Changes to a minibinder against a bacterial transposase

The target was a bacterial transposase of the IS116/IS110/IS902 family.

Target sequence: MPNGEELLKIKGVGVKTAVGFISEVGDIKRYEDARQIQKLAGLNIVENSSGKYKGQTCISKRGRGRLRSSLFKAMITIVAKNEEFKQLHRYYTTRENNPLKKKQSLIALCCKLIRVFYAILKKGVKYDGNKMLSDIKREALARTA

Starting binder sequence: SEEDERFEEVLDKGLDKLFKAYDEGKSKEAIRKIYREAARELEAFPVKTDEQKFILELMAELVEEMIDDDQ

Folding the sequences together gives this model.
Amino acid sequence: MPNGEELLKIKGVGVKTAVGFISEVGDIKRYEDARQIQKLAGLNIVENSSGKYKGQTCISKRGRGRLRSSLFKAMITIVAKNEEFKQLHRYYTTRENNPLKKKQSLIALCCKLIRVFYAILKKGVKYDGNKMLSDIKREALARTA
Amino acid sequence: SEEDERFEEVLDKGLDKLFKAYDEGKSKEAIRKIYREAARELEAFPVKTDEQKFILELMAELVEEMIDDDQ
């Protein structure tokens, strides 16, 4: 798949993770929005009243268990190997407003990874780790607006 | 390396057991037992990279959260 190689440029994302994602998701053209893939995996993010994640990030039992499990396992390794994801994990778990538990942070990062994979696979966007950190800050501020 | 690949295989199997037990609502004791067995196998690797050490610490933290959630 032409855009599949770009997934491998994300440090910590190996062939097993990329192939596993594509296998579970199938034809990316079927999805109009990355959030549809998040729902397929049973991953939910709810914003809190301050514009950050509301309530708690949780796993829906209606999604595909294999996709959810594969992404979560991959994220444990990704956070260890990828400095951008490690910094985001630290930010989510240590920020002053609504710090996430470790599990909640990993779920939020899985949702971010799905968004990145979707953009690469469907739209041909190139991965940029520095932009990903900036996008997280902008995304948090935009949700308060 | 072949040792790094073996570490990742052991980790993958351990995480599968943990997530399955957690999703099935197994007791705190069952989850702790699964964690200790996986951790023992991973700690047996004689040389661990900084990344592997980070993974072990994160895994321990996640297990503590799983047990505290009563979920």

All structures and binding outcomes described here were predicted by computation, and none was measured in an experiment.

The first variant was D23N+E65K. Binder D23, on helix 1, had only grazed target R68, while E65, on helix 3, had rested against target K101 and K102 and hydrogen-bonded to the backbone of K102 and K103. Predicted binding was much weaker than for the starting design, which remained the running best. The binder moved, with N23 hydrogen-bonding to the backbone of target G65, and K65 lying against target I59, K103 and I107. A positive side chain probably suited this run of lysines poorly, although the two changes were not tested apart.

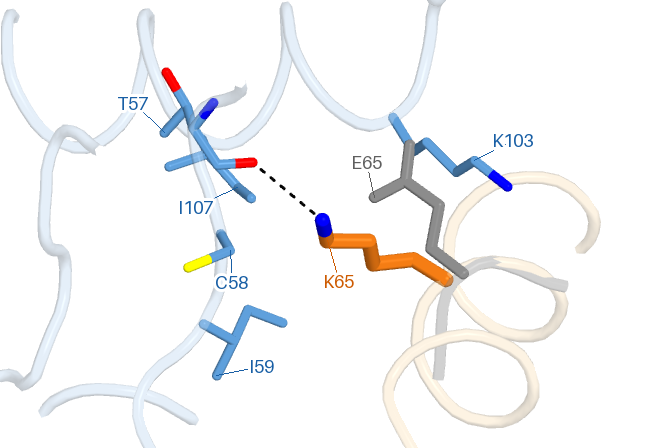
E65K near target I59, K103 and I107, with the old binder overlaid on the new pose, the old side chain gray, the new one orange and target residues blue. Only one of the repeated predictions is pictured each time, with dashes for its possible hydrogen bonds; the text goes by what most predictions agree on, which may be fewer bonds.

In D12H+E51R, the binder gave up D12 on helix 1, which had formed salt bridges with target K16 and K73, and E51 on helix 3, which had touched target A80 and K81. This variant came out behind in the prediction. In an altered pose, R51 kept the same neighbors, but H12 merely brushed target K73 and T77. The missing salt bridges were a likely cause, and an arginine beside target K81 may have added repulsion.

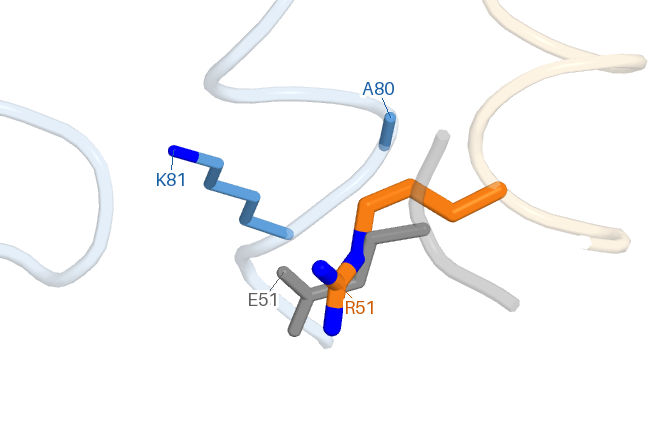
E51R beside target A80 and K81.

D12S+E65Y replaced both the aspartate that bridged to target K16 and K73 and the glutamate that held the backbone of target K102 and K103. The pair was predicted to be very harmful. S12 had no lasting contact, and in the repositioned binder Y65 lay against target C58, I59 and K103, hydrogen-bonding to the I59 backbone. These contacts apparently could not make up for removing two acids from a lysine-rich site.

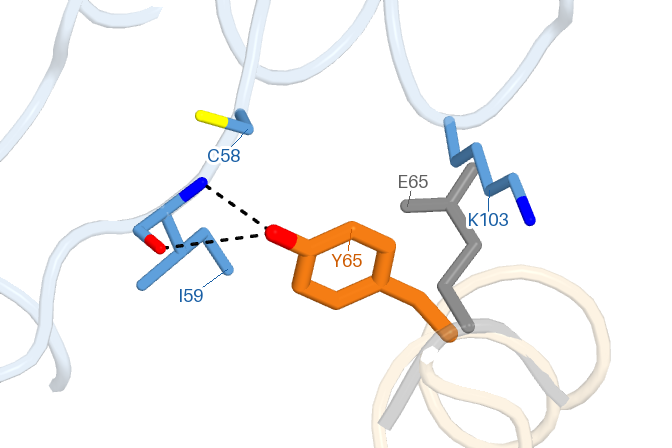
E65Y with target C58, I59 and K103, the old binder superimposed on the new pose.

E61D+L62Q altered neighbors on helix 3. Binder E61 had touched target K102, and L62 had nestled among target I76, K102, K103 and L106. The variant was predicted to bind far worse. D61 gained a salt bridge with target K102, but Q62 only skimmed target F72 and L106. A polar amide was probably a poor substitute for leucine among hydrophobic residues and the carbon stems of lysines.

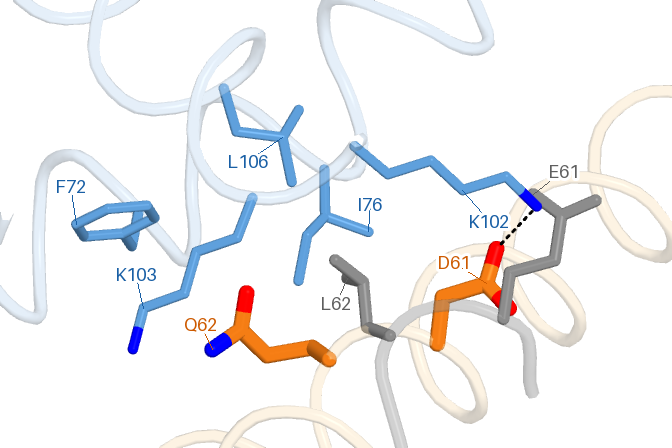
E61D+L62Q among target F72, I76, K102, K103 and L106.

E61D was then tried alone, shortening the acid that lay against target K102. It was predicted to diminish binding. The salt bridge to K102 formed again, but the binder shifted and its L62 lost target K102 and L106, so the new bridge may have come at the expense of packing. The larger loss in the preceding variant suggested that L62Q had done harm of its own.

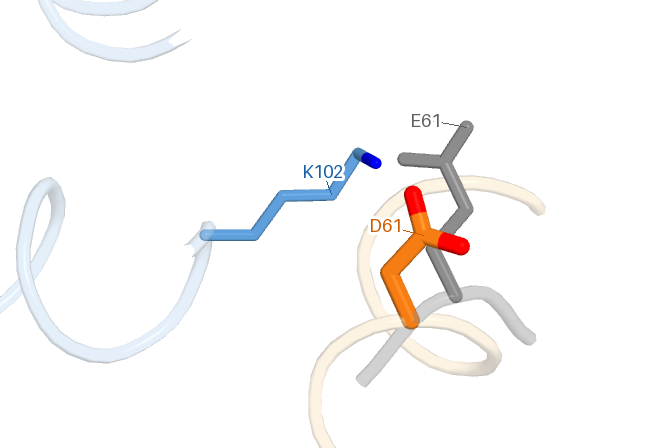
E61D next to target K102.

D12V put a small hydrophobic residue in place of the binder's partner for target K16 and K73. Predicted binding fell sharply. V12 made no stable contact, and the binder settled differently, with its F54 leaving target A80 and its L62 leaving target K102. This isolated change, in line with the histidine and serine variants, suggested that position 12 needed its negative charge.

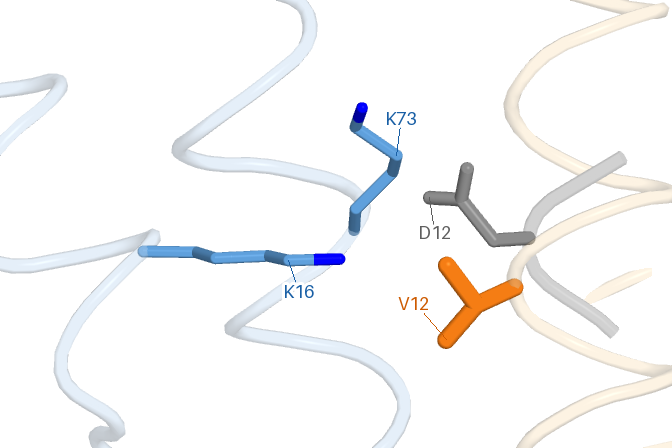
D12V with target K16 and K73.

V10A trimmed a helix 1 residue that had no regular contact with the target. It came out far behind the running best in the prediction. A10 also stayed out of the interface, yet the binder moved and its L62 lost target K102, K103 and L106. The contacts at position 10 did not explain this result. Valine may have supported the binder's own fold.

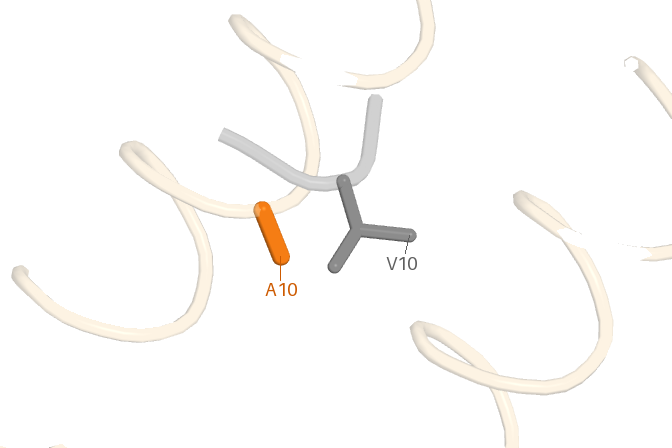
V10A, with no target residue near enough to be drawn.

D69E lengthened an acid near the end of helix 3 that had formed a salt bridge with target K101. The change was predicted to boost binding, and this variant became the running best. E69 paired with target K103 instead. The extra methylene perhaps let the same charge reach a better-placed lysine while leaving the other contacts intact.

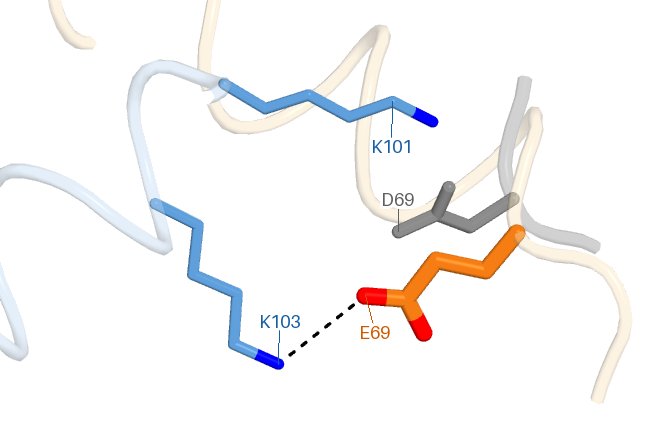
D69E with target K101 and K103.

With D69E carried forward, F54G removed a helix 3 ring that had lain against target V79, A80 and K86. The variant was predicted to bind much worse. G54 had no persistent contact, and as the binder moved, its F19 lost target I76 and its L62 lost target K102 and L106. Both the missing hydrophobic surface and glycine's tendency to loosen a helix could have contributed.

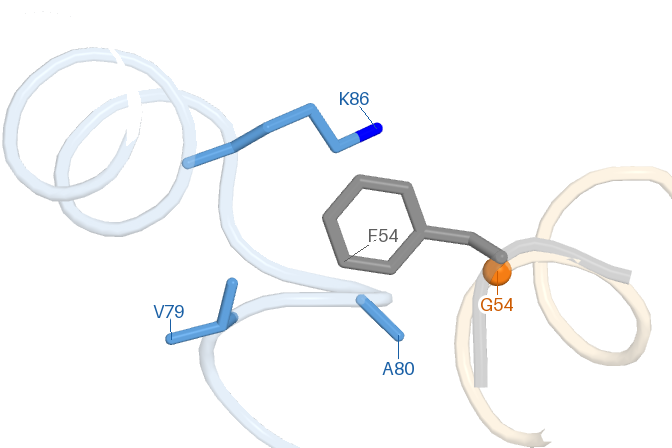
F54G opposite target V79, A80 and K86.

F54Y+E61D added a hydroxyl to that same ring and shortened the acid touching target K102. Together the changes were predicted to be harmful. Y54 retained target V79, A80 and K86, and D61 stayed against K102 without a salt bridge. Elsewhere, binder F19 and L62 both lost target I76. E61D was the likelier cause, since it had also fared worse alone.

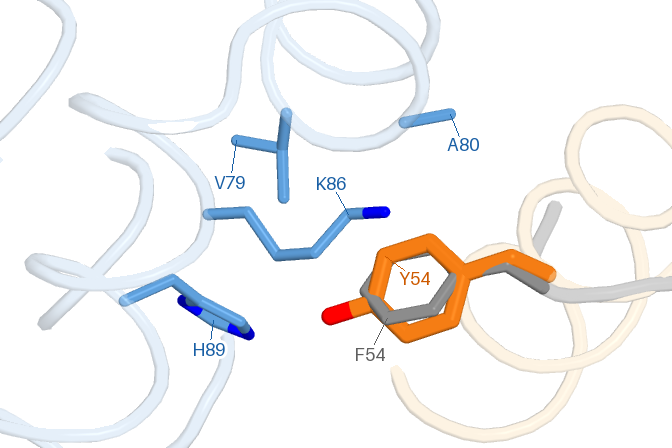
F54Y with target V79, A80, K86 and H89.

F19N+E51K replaced a helix 1 ring that had covered target F72, K73 and I76, along with the glutamate beside target K81. Predicted binding was far weaker. The variant could not be placed reliably on the target, so its contacts were unknown. Plausibly, asparagine was too polar for the patch around target F72 and the new lysine repelled target K81, but their shares could not be separated.

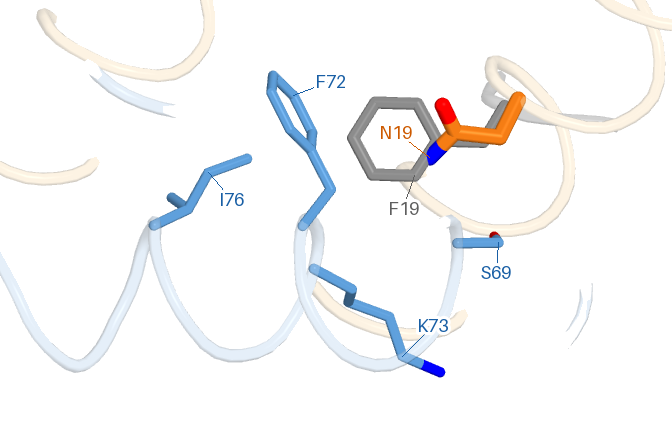
F19N near target S69, F72, K73 and I76, with the variant overlaid on the earlier design's pose.

I55W enlarged a helix 3 residue that had sat against target I76 and A80. This was predicted to diminish binding greatly. No trustworthy arrangement of the complex emerged, leaving no new contacts to examine. Tryptophan was probably too bulky for a spot where the helix ran close to the target.

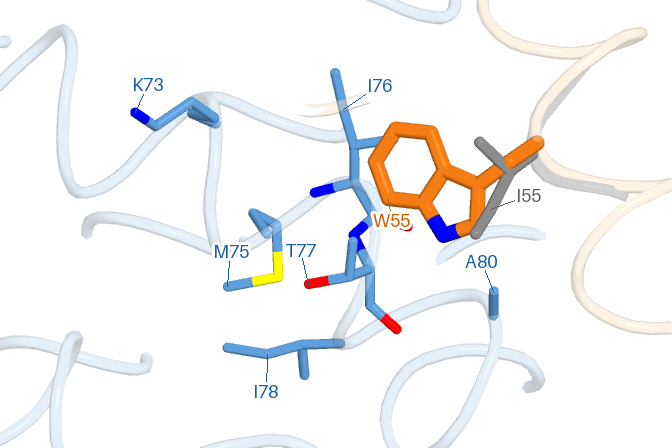
I55W near target I76, T77 and A80, with the variant superimposed on the earlier design's pose.

F19L+D70N changed the ring lying on target F72, K73 and I76 and an acid at the end of helix 3 that had no consistent target partner. The variant came out ahead in the prediction and became the running best, so both changes were carried forward with D69E. L19 kept target F72 and K73 but not I76, N70 remained outside the interface, and binder Y22 lost its hydrogen bond to target K103. These contacts did not account for the gain. Leucine may have fitted more easily, but neither change could be credited alone.

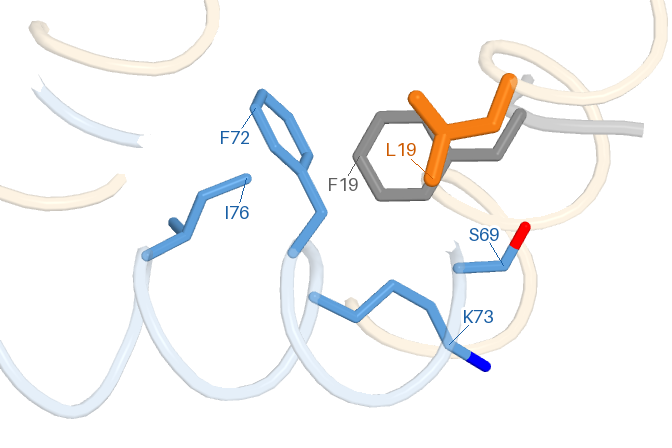
F19L with target S69, F72, K73 and I76.

F54Y was next made by itself, at the ring touching target V79, A80 and K86. It was predicted to be harmless, about level with the running best, and was not kept. Y54 met the same residues, which suggested that the ring did the work and the hydroxyl mattered little. This also supported blaming E61D for the earlier result with F54Y+E61D.

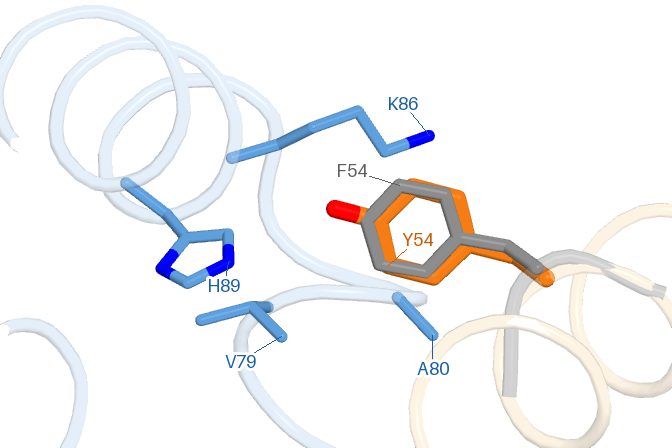
F54Y beside target V79, A80, K86 and H89.

L19E+L58Q made two binder leucines polar. L19 had touched target F72 and K73, and L58, on helix 3, had touched target I76 and L106. The variant was predicted to bind worse. E19 formed a salt bridge with target R68 and a hydrogen bond with target S69, while Q58 hydrogen-bonded to the backbone of target I76. Both found polar partners, but these seemingly did not repay the lost hydrophobic packing.

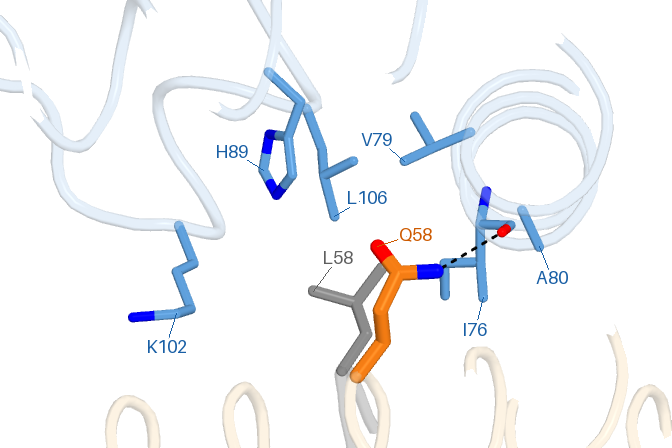
L58Q near target I76, V79, A80 and L106.

E51D+F54Y shortened the acid against target A80 and K81 and again altered the ring on target V79, A80 and K86. Predicted binding was essentially unchanged, and the running best stood. Both new residues kept their predecessors' partners, although binder L19 lost target K73. Preserving the charge and the aromatic ring appeared to be enough here.

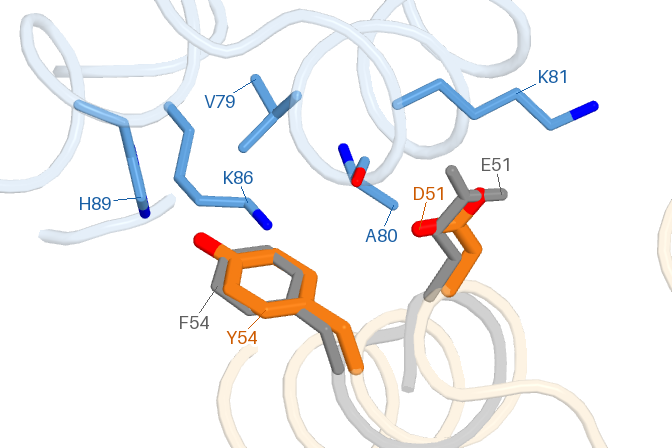
E51D+F54Y with target V79, A80, K81 and K86.

The best design overall was F19L+D69E+D70N, which was predicted to bind far better than the starting design. Its interface was modelled with confidence and included a salt bridge from binder D23 to target R68. The bridge from binder E69 to target K103 no longer appeared, so that explanation for the D69E gain remained tentative.

Final binder sequence: SEEDERFEEVLDKGLDKLLKAYDEGKSKEAIRKIYREAARELEAFPVKTDEQKFILELMAELVEEMIDENQ

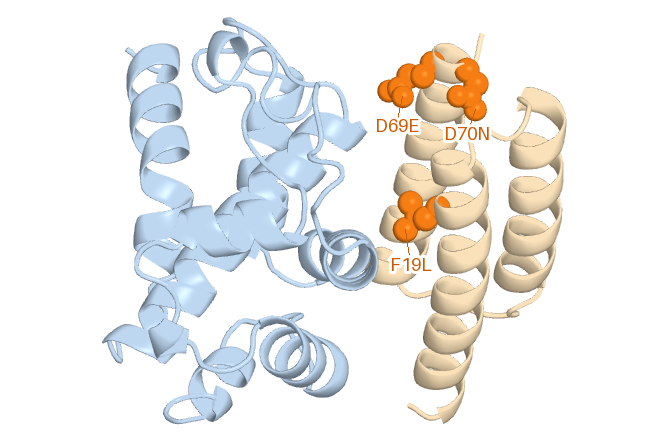
The whole final complex, with the target pale blue, the binder pale orange and the side chains from F19L+D69E+D70N as orange spheres.

For this target, the predictions favored a hydrophobic center bordered by acids, presented on binder helices 1 and 3. In the center, binder L15, L19, F54, I55, L58 and L62 covered target F72, I76, V79, A80 and L106. Leucine suited positions 19, 58 and 62, isoleucine suited 55, and either phenylalanine or tyrosine served at 54. Around them, binder E8 and E51 met target K81, D12 and D16 met target K73, D12 also reached target K16, and E61 and E65 lay against target K102, with E65 bonding to the backbone there. The case for an acid was clearest at 12. Either acid was tolerated at 51, whereas glutamate was preferred to aspartate at 61 and 69.

The predictions disfavored variants that removed or reversed the charge at binder positions 12, 51 or 65, or put polar residues at 19, 58 or 62, though much of that evidence came from paired changes. They also argued against glycine at 54, tryptophan at 55 and alanine at 10, even though that last position lay outside the interface. New salt bridges and hydrogen bonds did not rescue variants that gave up packing in the hydrophobic center.